User: A tryptophan on one of the target's strands stands out at this site, the gp53-like domain-containing protein from Megamonas funiformis. How does the starting minibinder meet it?

Target: MFHSPHCRLCEQWGKGHDTQTIIFPIAFTQQAFCCIVTPIGGGQGSDRVYSLSVKSFQILCGTNNDGLWLALGI

Starting binder: SRTFREEILALVAEESPTAVIFATKEEAAEEFARRFSLGNADFRAQLEENKLSPEQRKGIAENLINMAEGVERAKRWLES

Structure prediction before any mutation:
């Protein structure tokens, strides 16, 4: 029987396009703590995260904008 | 020196890896606190814009709430 590591806090990041469903490169095994979005084109105030789960989220970063995202979880 | 946006842009520009698993809770706590502090400052600065629409203010406020909730979840995990 193998002992697994105790803790798997994971930080993930990427780029996406407004309204895209972003699939995490590594699904969180327990919980997505948060996901933060900022637009690339210098847009303001449209940054949102919808449907955050251990596997994915929908990025909102302004009409026809690309956005950067960072997620943290276990 | 760097803003939150500049930090993420630099990570994405590296093209690989797109994730990191921290070896210890202490390493994770330090990095999360630093990035959260940058994100919080960036979004609060955006809220001081006088010409924002109601929709823009709502979006920034939701980001701040999401970050605050994430901090609380991370703190509980760190203390477990």
């Amino acid at each position: 029987m193998f002992h697994s590591p105790h803790c798997r806090l994971c930080e993930q990041w990427g780029k996406g396009h407004d309204t895209q469903t972003i699939i995490f490169p590594i699904a969180f095994t327990q919980q997505a703590f948060c996901c933060i979005v900022t637009p690339i084109g210098g847009g303001q105030g449209s940054d949102r995260v919808y449907s955050l789960s251990v596997k994915s989220f929908q990025i909102l970063c302004g009409t026809n904008n690309d956005g950067l995202w960072l997620a943290l979880g276990i | 020196s760097r803003t939150f946006r500049e930090e993420i842009l630099a990570l994405v520009a590296e093209e690989s890896p797109t994730a990191v698993i921290f070896a210890t809770k202490e390493e994770a706590a330090e990095e999360f606190a630093r990035r959260f502090s940058l994100g919080n400052a960036d979004f609060r600065a955006q809220l001081e814009e006088n010409k924002l629409s109601p929709e823009q203010r709502k979006g920034i406020a939701e980001n701040l709430i999401n970050m605050a909730e994430g901090v609380e979840r991370a703190k509980r995990w760190l203390e477990s």

Reply: The binder's first helix packs against that residue, Trp13, while a short binder strand pairs with the target's backbone beside it. The other two helices cover more of the sheet and reach the target loop around Asp47. All structures here are modeled, so every effect on binding is a prediction. Each variant is compared with the reference, the best design so far, initially the starting binder.

User: What does E31K do?

Reply: It ranks about level with the reference. Binder Glu31 in helix 2 sits near the like-charged target Glu11. Lysine removes that pairing but hardly reaches Glu11, and the edit is not kept.

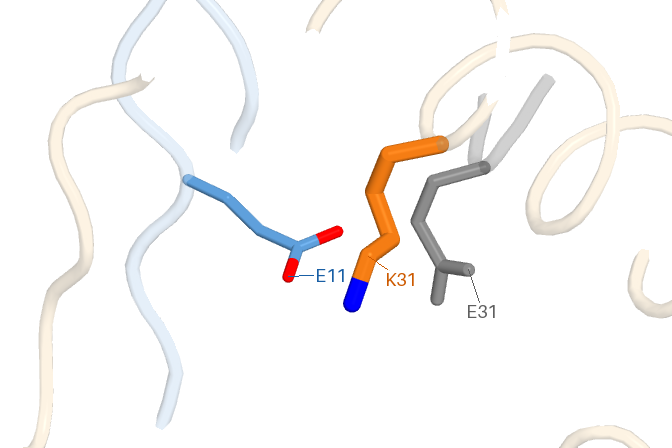
E31K beside target Glu11, with the old side chain gray, the new one orange and target residues blue. In every panel, a dashed line is a polar contact in that particular model; only those that persist from model to model count as bonds in the text.

User: And V20M/A28I?

Reply: Predicted affinity is essentially unchanged, so neither is retained. Val20, on the binder's strand, pairs with target Glu11 and packs on Trp13. Met20 instead meets target Arg8, Cys10 and Ile26, suggesting a shifted strand. In helix 2, Ile28 keeps alanine's contact with target Leu9 and adds Cys7.

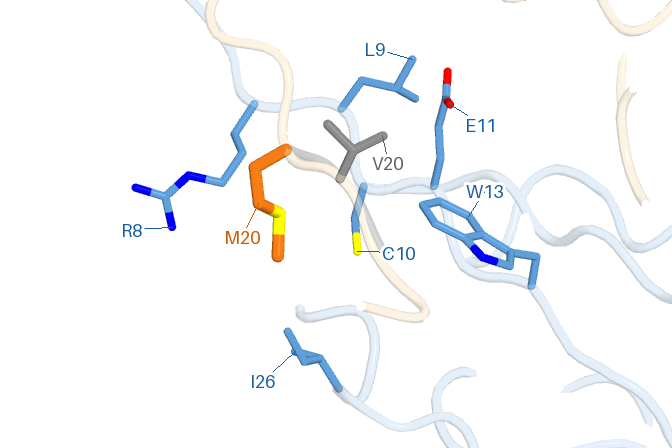
V20M with target Arg8, Leu9, Cys10, Glu11, Trp13 and Ile26.

User: What about R73G, in helix 3?

Reply: The score does not separate it from the reference, which stays. Binder Arg73 packs on target Phe33 and hydrogen-bonds to its backbone. Glycine gives up nearly all of that, so these contacts seem dispensable in this design.

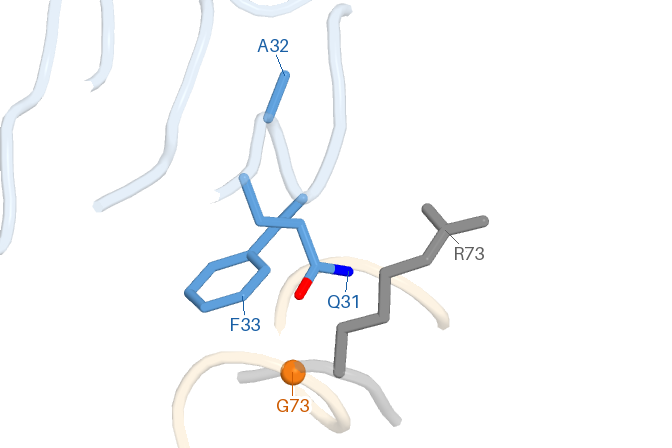
R73G with target Gln31, Ala32 and Phe33.

User: How does M67N/R73M fare?

Reply: It ranks lower, with no reliable binding arrangement. Besides replacing Arg73, it puts a polar amide where binder Met67 packs on target Ile36. Since glycine is tolerated at 73, Asn67 is the likelier cause, though it is not tested alone.

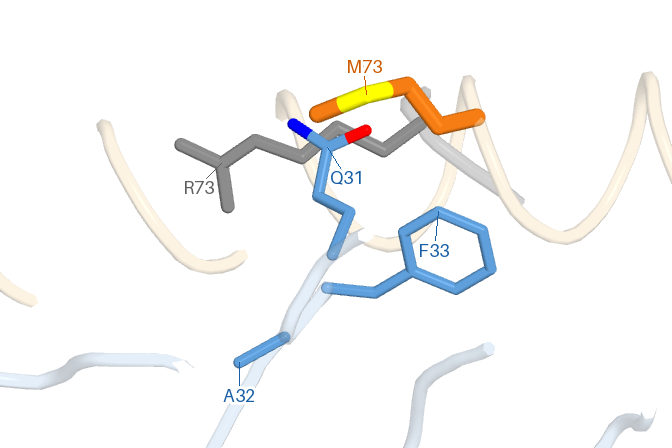
R73M with target Gln31, Ala32 and Phe33.

User: Q46F?

Reply: The calculation disfavors it and cannot place the binder confidently. Gln46 in helix 2 only grazes target Gln44 and Gly45. A bulky ring may fit poorly against that loop, but the contacts do not establish this.

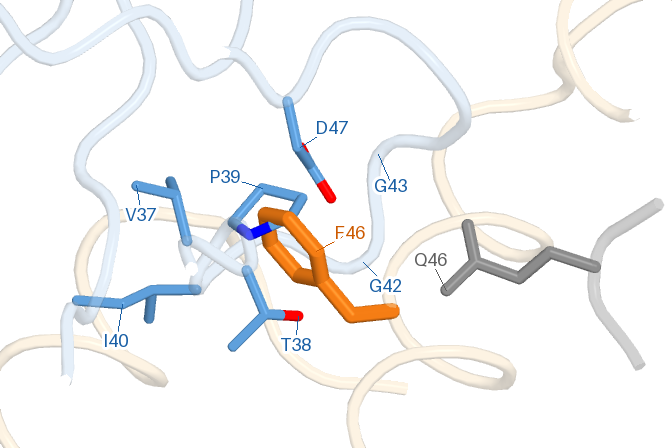
Q46F laid onto the earlier design's pose, with target Val37, Thr38, Pro39, Ile40, Gly42, Gly43 and Asp47.

User: What happens with W77V?

Reply: Predicted affinity decreases, and the complex becomes uncertain. Binder Trp77, late in helix 3, spans target Cys7, Leu9, Phe33 and Ile74. Valine is probably too small to cover this hydrophobic patch.

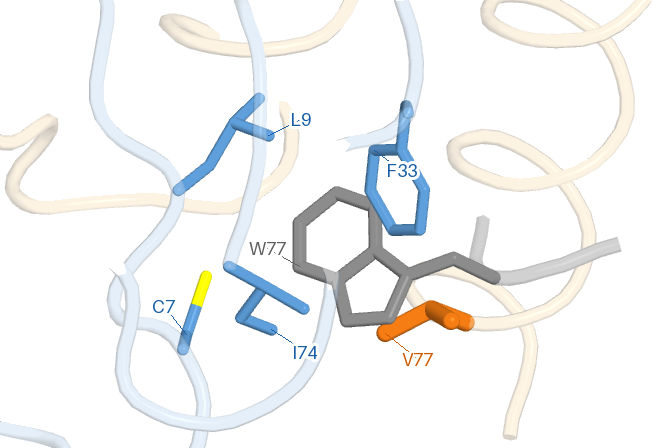
W77V with target Cys7, Leu9, Phe33 and Ile74.

User: And R35Q/R73P?

Reply: This variant is inferior by the score and has no dependable docking. Glutamine cannot form binder Arg35's salt bridge to target Glu11, and proline may distort helix 3 where Arg73 meets target Phe33. Their effects cannot be separated.

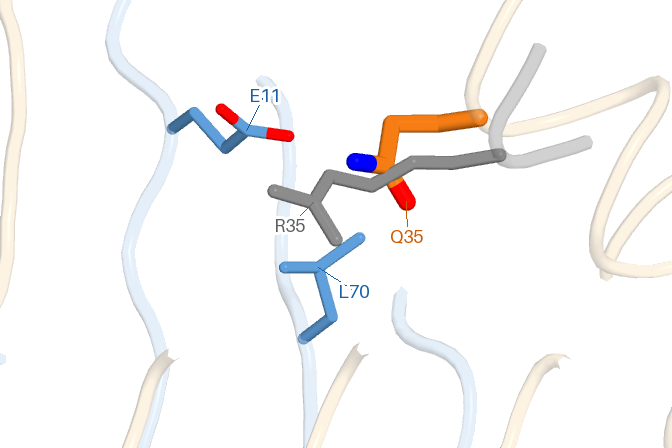
R35Q with target Glu11 and Leu70.

User: What does W77I give?

Reply: It ranks lower, again without a trustworthy complex. Isoleucine is hydrophobic, but like valine it is branched and lacks a broad ring, which the patch around target Leu9 and Phe33 may need.

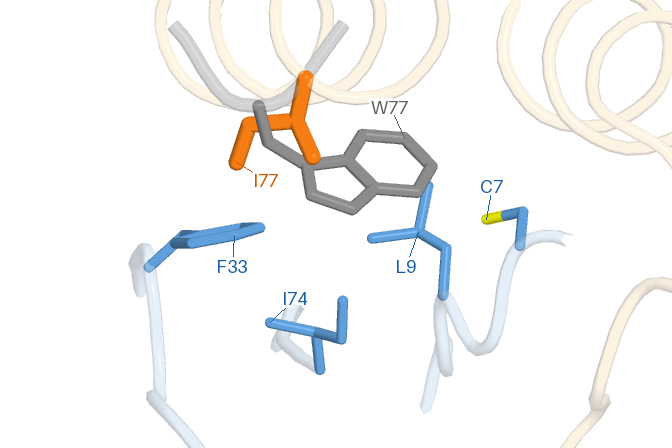
W77I with target Cys7, Leu9, Phe33 and Ile74.

User: How about V20D/Q56L?

Reply: The pair is disfavored by the calculation, and its placement is unresolved. Aspartate would bring a negative charge to where binder Val20 packs on target Glu11 and Trp13. Leucine cannot make the hydrogen bond from Gln56, in helix 3, to target Gln44's backbone. Either could be responsible.

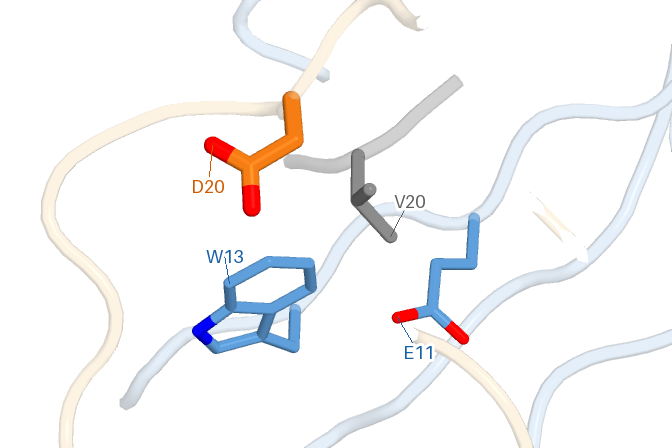
V20D with target Glu11 and Trp13.

User: R35K?

Reply: Predicted affinity holds about steady. Lysine reproduces both of arginine's roles in helix 2, the salt bridge to target Glu11 and the packing on Leu70. The reference keeps arginine.

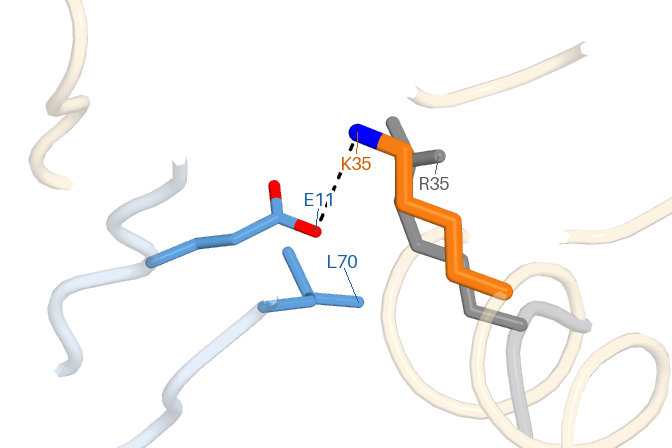
R35K with target Glu11 and Leu70.

User: And E31D?

Reply: It roughly ties with the reference and is set aside. The shorter acid still lies near target Glu11. With lysine also neutral in effect, the charge at binder position 31 seems to matter little.

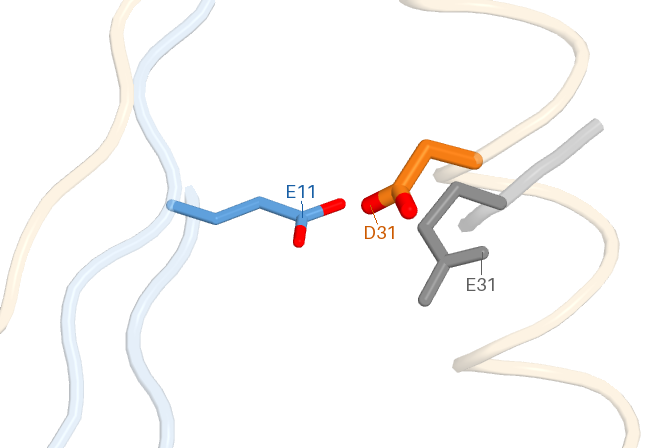
E31D beside target Glu11.

User: What does F43H do?

Reply: It is far superior by the score and becomes the reference. Phe43 in helix 2 packs on target Ile36, whereas histidine only brushes Ile36, Val37 and Asp47. Hydrogen bonds appear around it, from binder Asp42 to target Thr38, binder Gln46 to target Gly45's backbone, and binder Asn63 to target Asp47, while one from binder Arg5 to target Ile40 disappears. A smaller, polar ring may let its neighbors settle against this polar edge.

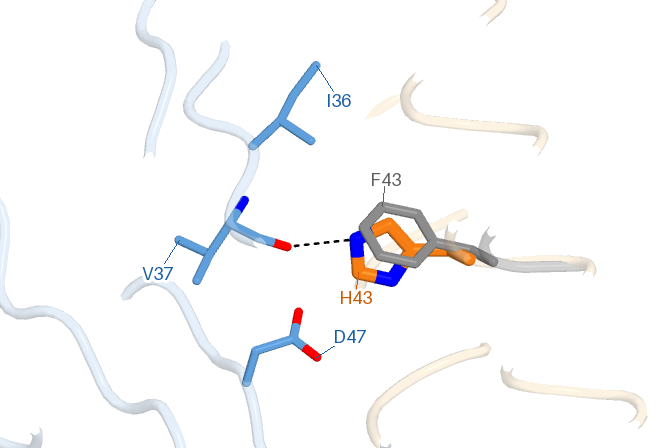
F43H with target Ile36, Val37 and Asp47.

User: And W77Y on that background?

Reply: Predicted affinity increases greatly, and the edit is carried forward. Tryptophan here packs on target Leu9, Phe33 and Ile74. Tyrosine keeps Leu9 and Ile74, trades Phe33 for Arg8, and hydrogen-bonds to Arg8's backbone. Binder Phe36 also gains packing on target Ile36 and Leu70. Tyrosine plausibly fits better while supplying the ring that valine and isoleucine lack.

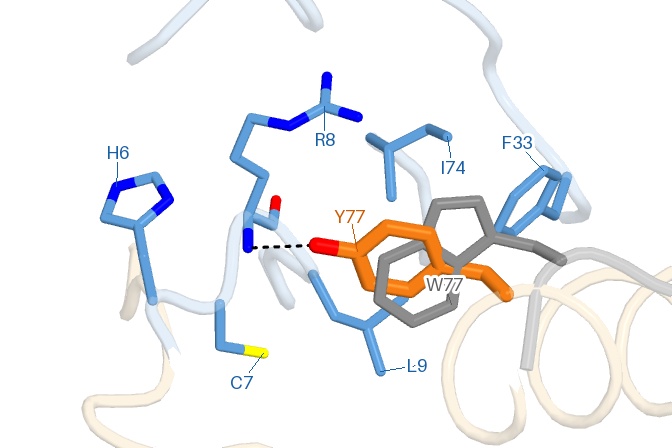
W77Y with target His6, Cys7, Arg8, Leu9, Phe33 and Ile74.

User: What about G39L?

Reply: It ranks lower. Gly39 in helix 2 scarcely contacts target Ile36, and leucine does pack there. However, binder Phe4 and Phe36 lose Ile36, and binder His43 loses a hydrogen bond that the reference makes to target Asp47. The added bulk seems to displace its neighbors.

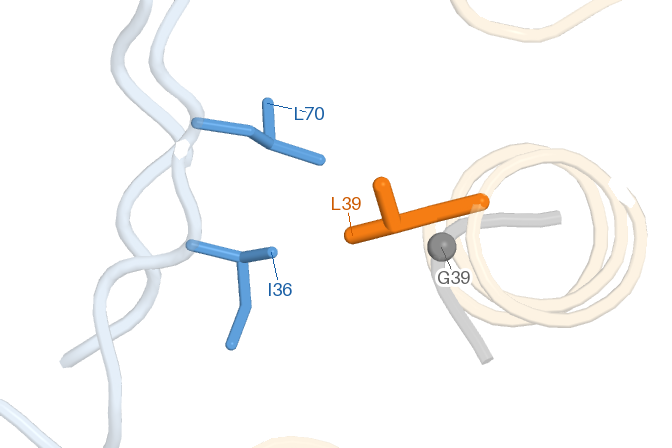
G39L with target Ile36 and Leu70.

User: R35Y/A74M?

Reply: The calculation favors it, and both edits join the reference. Binder Tyr35 still packs on target Leu70 but gives up the salt bridge to Glu11. Met74 in helix 3 meets target Phe33, as alanine does, with a larger side chain. Better hydrophobic coverage may outweigh the lost charge pair, though neither edit can be credited individually.

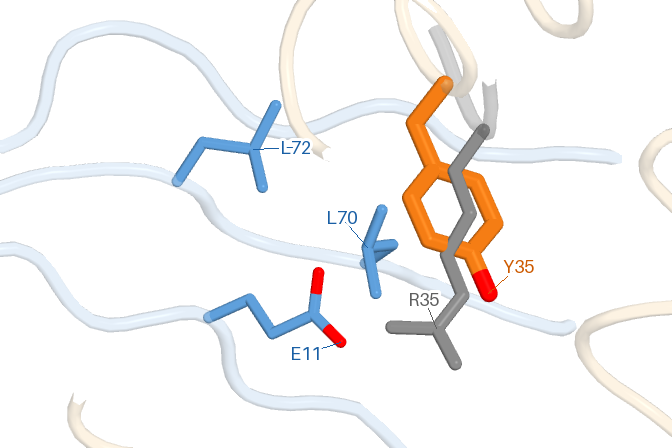
R35Y with target Glu11, Leu70 and Leu72.

User: How does R73T fare?

Reply: Predicted affinity decreases. Threonine still touches target Phe33 but loses arginine's hydrogen bond to that backbone and its packing on Gln31. Farther off, binder Gln46 and Asn50 lose target Gln44. Because glycine is tolerated in the starting design, the cost may reflect the changed background or threonine's poor fit in a helix.

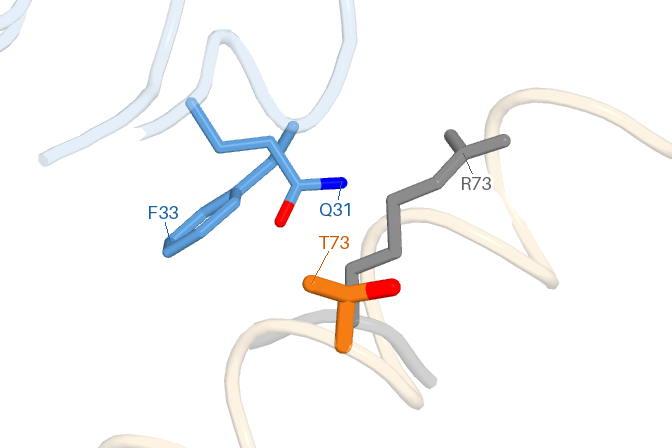
R73T with target Gln31 and Phe33.

User: And V20M/I21E?

Reply: It is inferior by the score. Binder Met20 preserves the backbone pairing with target Glu11 and the packing on Trp13. Glu21, however, loses isoleucine's packing on target Arg8, Cys10 and Ile26 and makes only glancing contacts. That makes the glutamate the likelier cause, although it is not isolated.

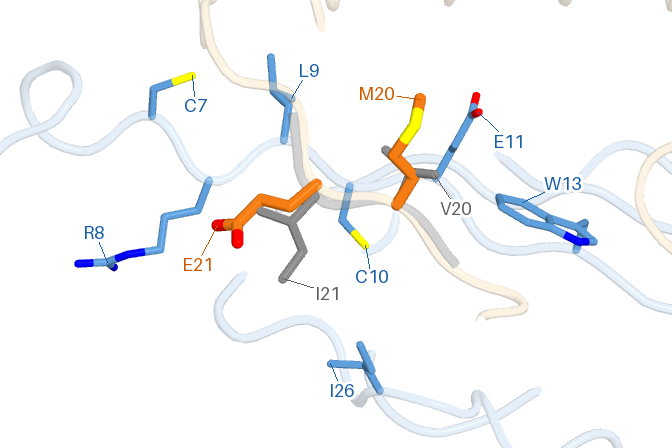
V20M/I21E with target Cys7, Arg8, Leu9, Cys10, Glu11, Trp13 and Ile26.

User: Which design is best overall?

Reply: The one carrying R35Y/F43H/A74M/W77Y ranks far higher than the start, with a confidently predicted interface.

Final binder: SRTFREEILALVAEESPTAVIFATKEEAAEEFARYFSLGNADHRAQLEENKLSPEQRKGIAENLINMAEGVERMKRYLES

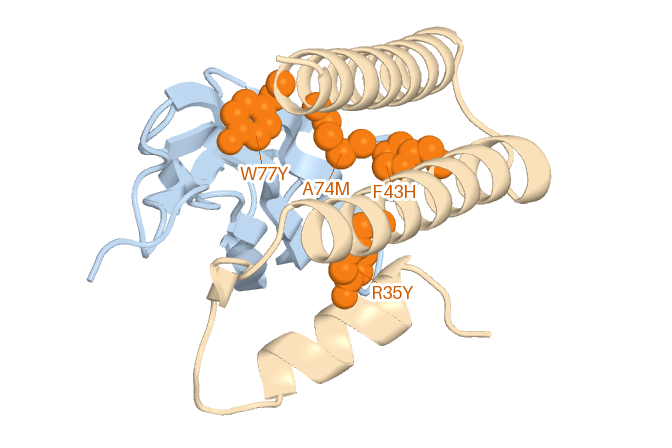
The final complex, with the target pale blue, the binder pale orange and side chains that differ from the start as orange spheres.

User: What does this target want from a binder?

Reply: The predictions favor hydrophobic coverage of its sheet and polar partners for its loop. Binder Phe4, Ile8 and Met67 cover target Ile36, Leu68 and Leu70, while the strand around Val20 and Ile21 pairs with the target's backbone and packs on Trp13 and Ile26. At the loop, histidine is preferred to phenylalanine at binder position 43, joining Gln46 and Asn63 in hydrogen bonds to target Asp47.

Binder position 77 favors an aromatic ring over target Leu9, Phe33 and Ile74, with tyrosine best among those tried. Its bond to target Arg8 is absent from the final model, so shape may matter more. Tyr35 and Met74 are favored together, Arg73 is worth keeping, and a salt bridge to target Glu11 appears optional.

The calculation disfavors valine or isoleucine at binder position 77, leucine at 39, phenylalanine at 46 and threonine at 73. Acids at 20 or 21, asparagine at 67 and proline at 73 also look risky, though each appears only alongside another edit.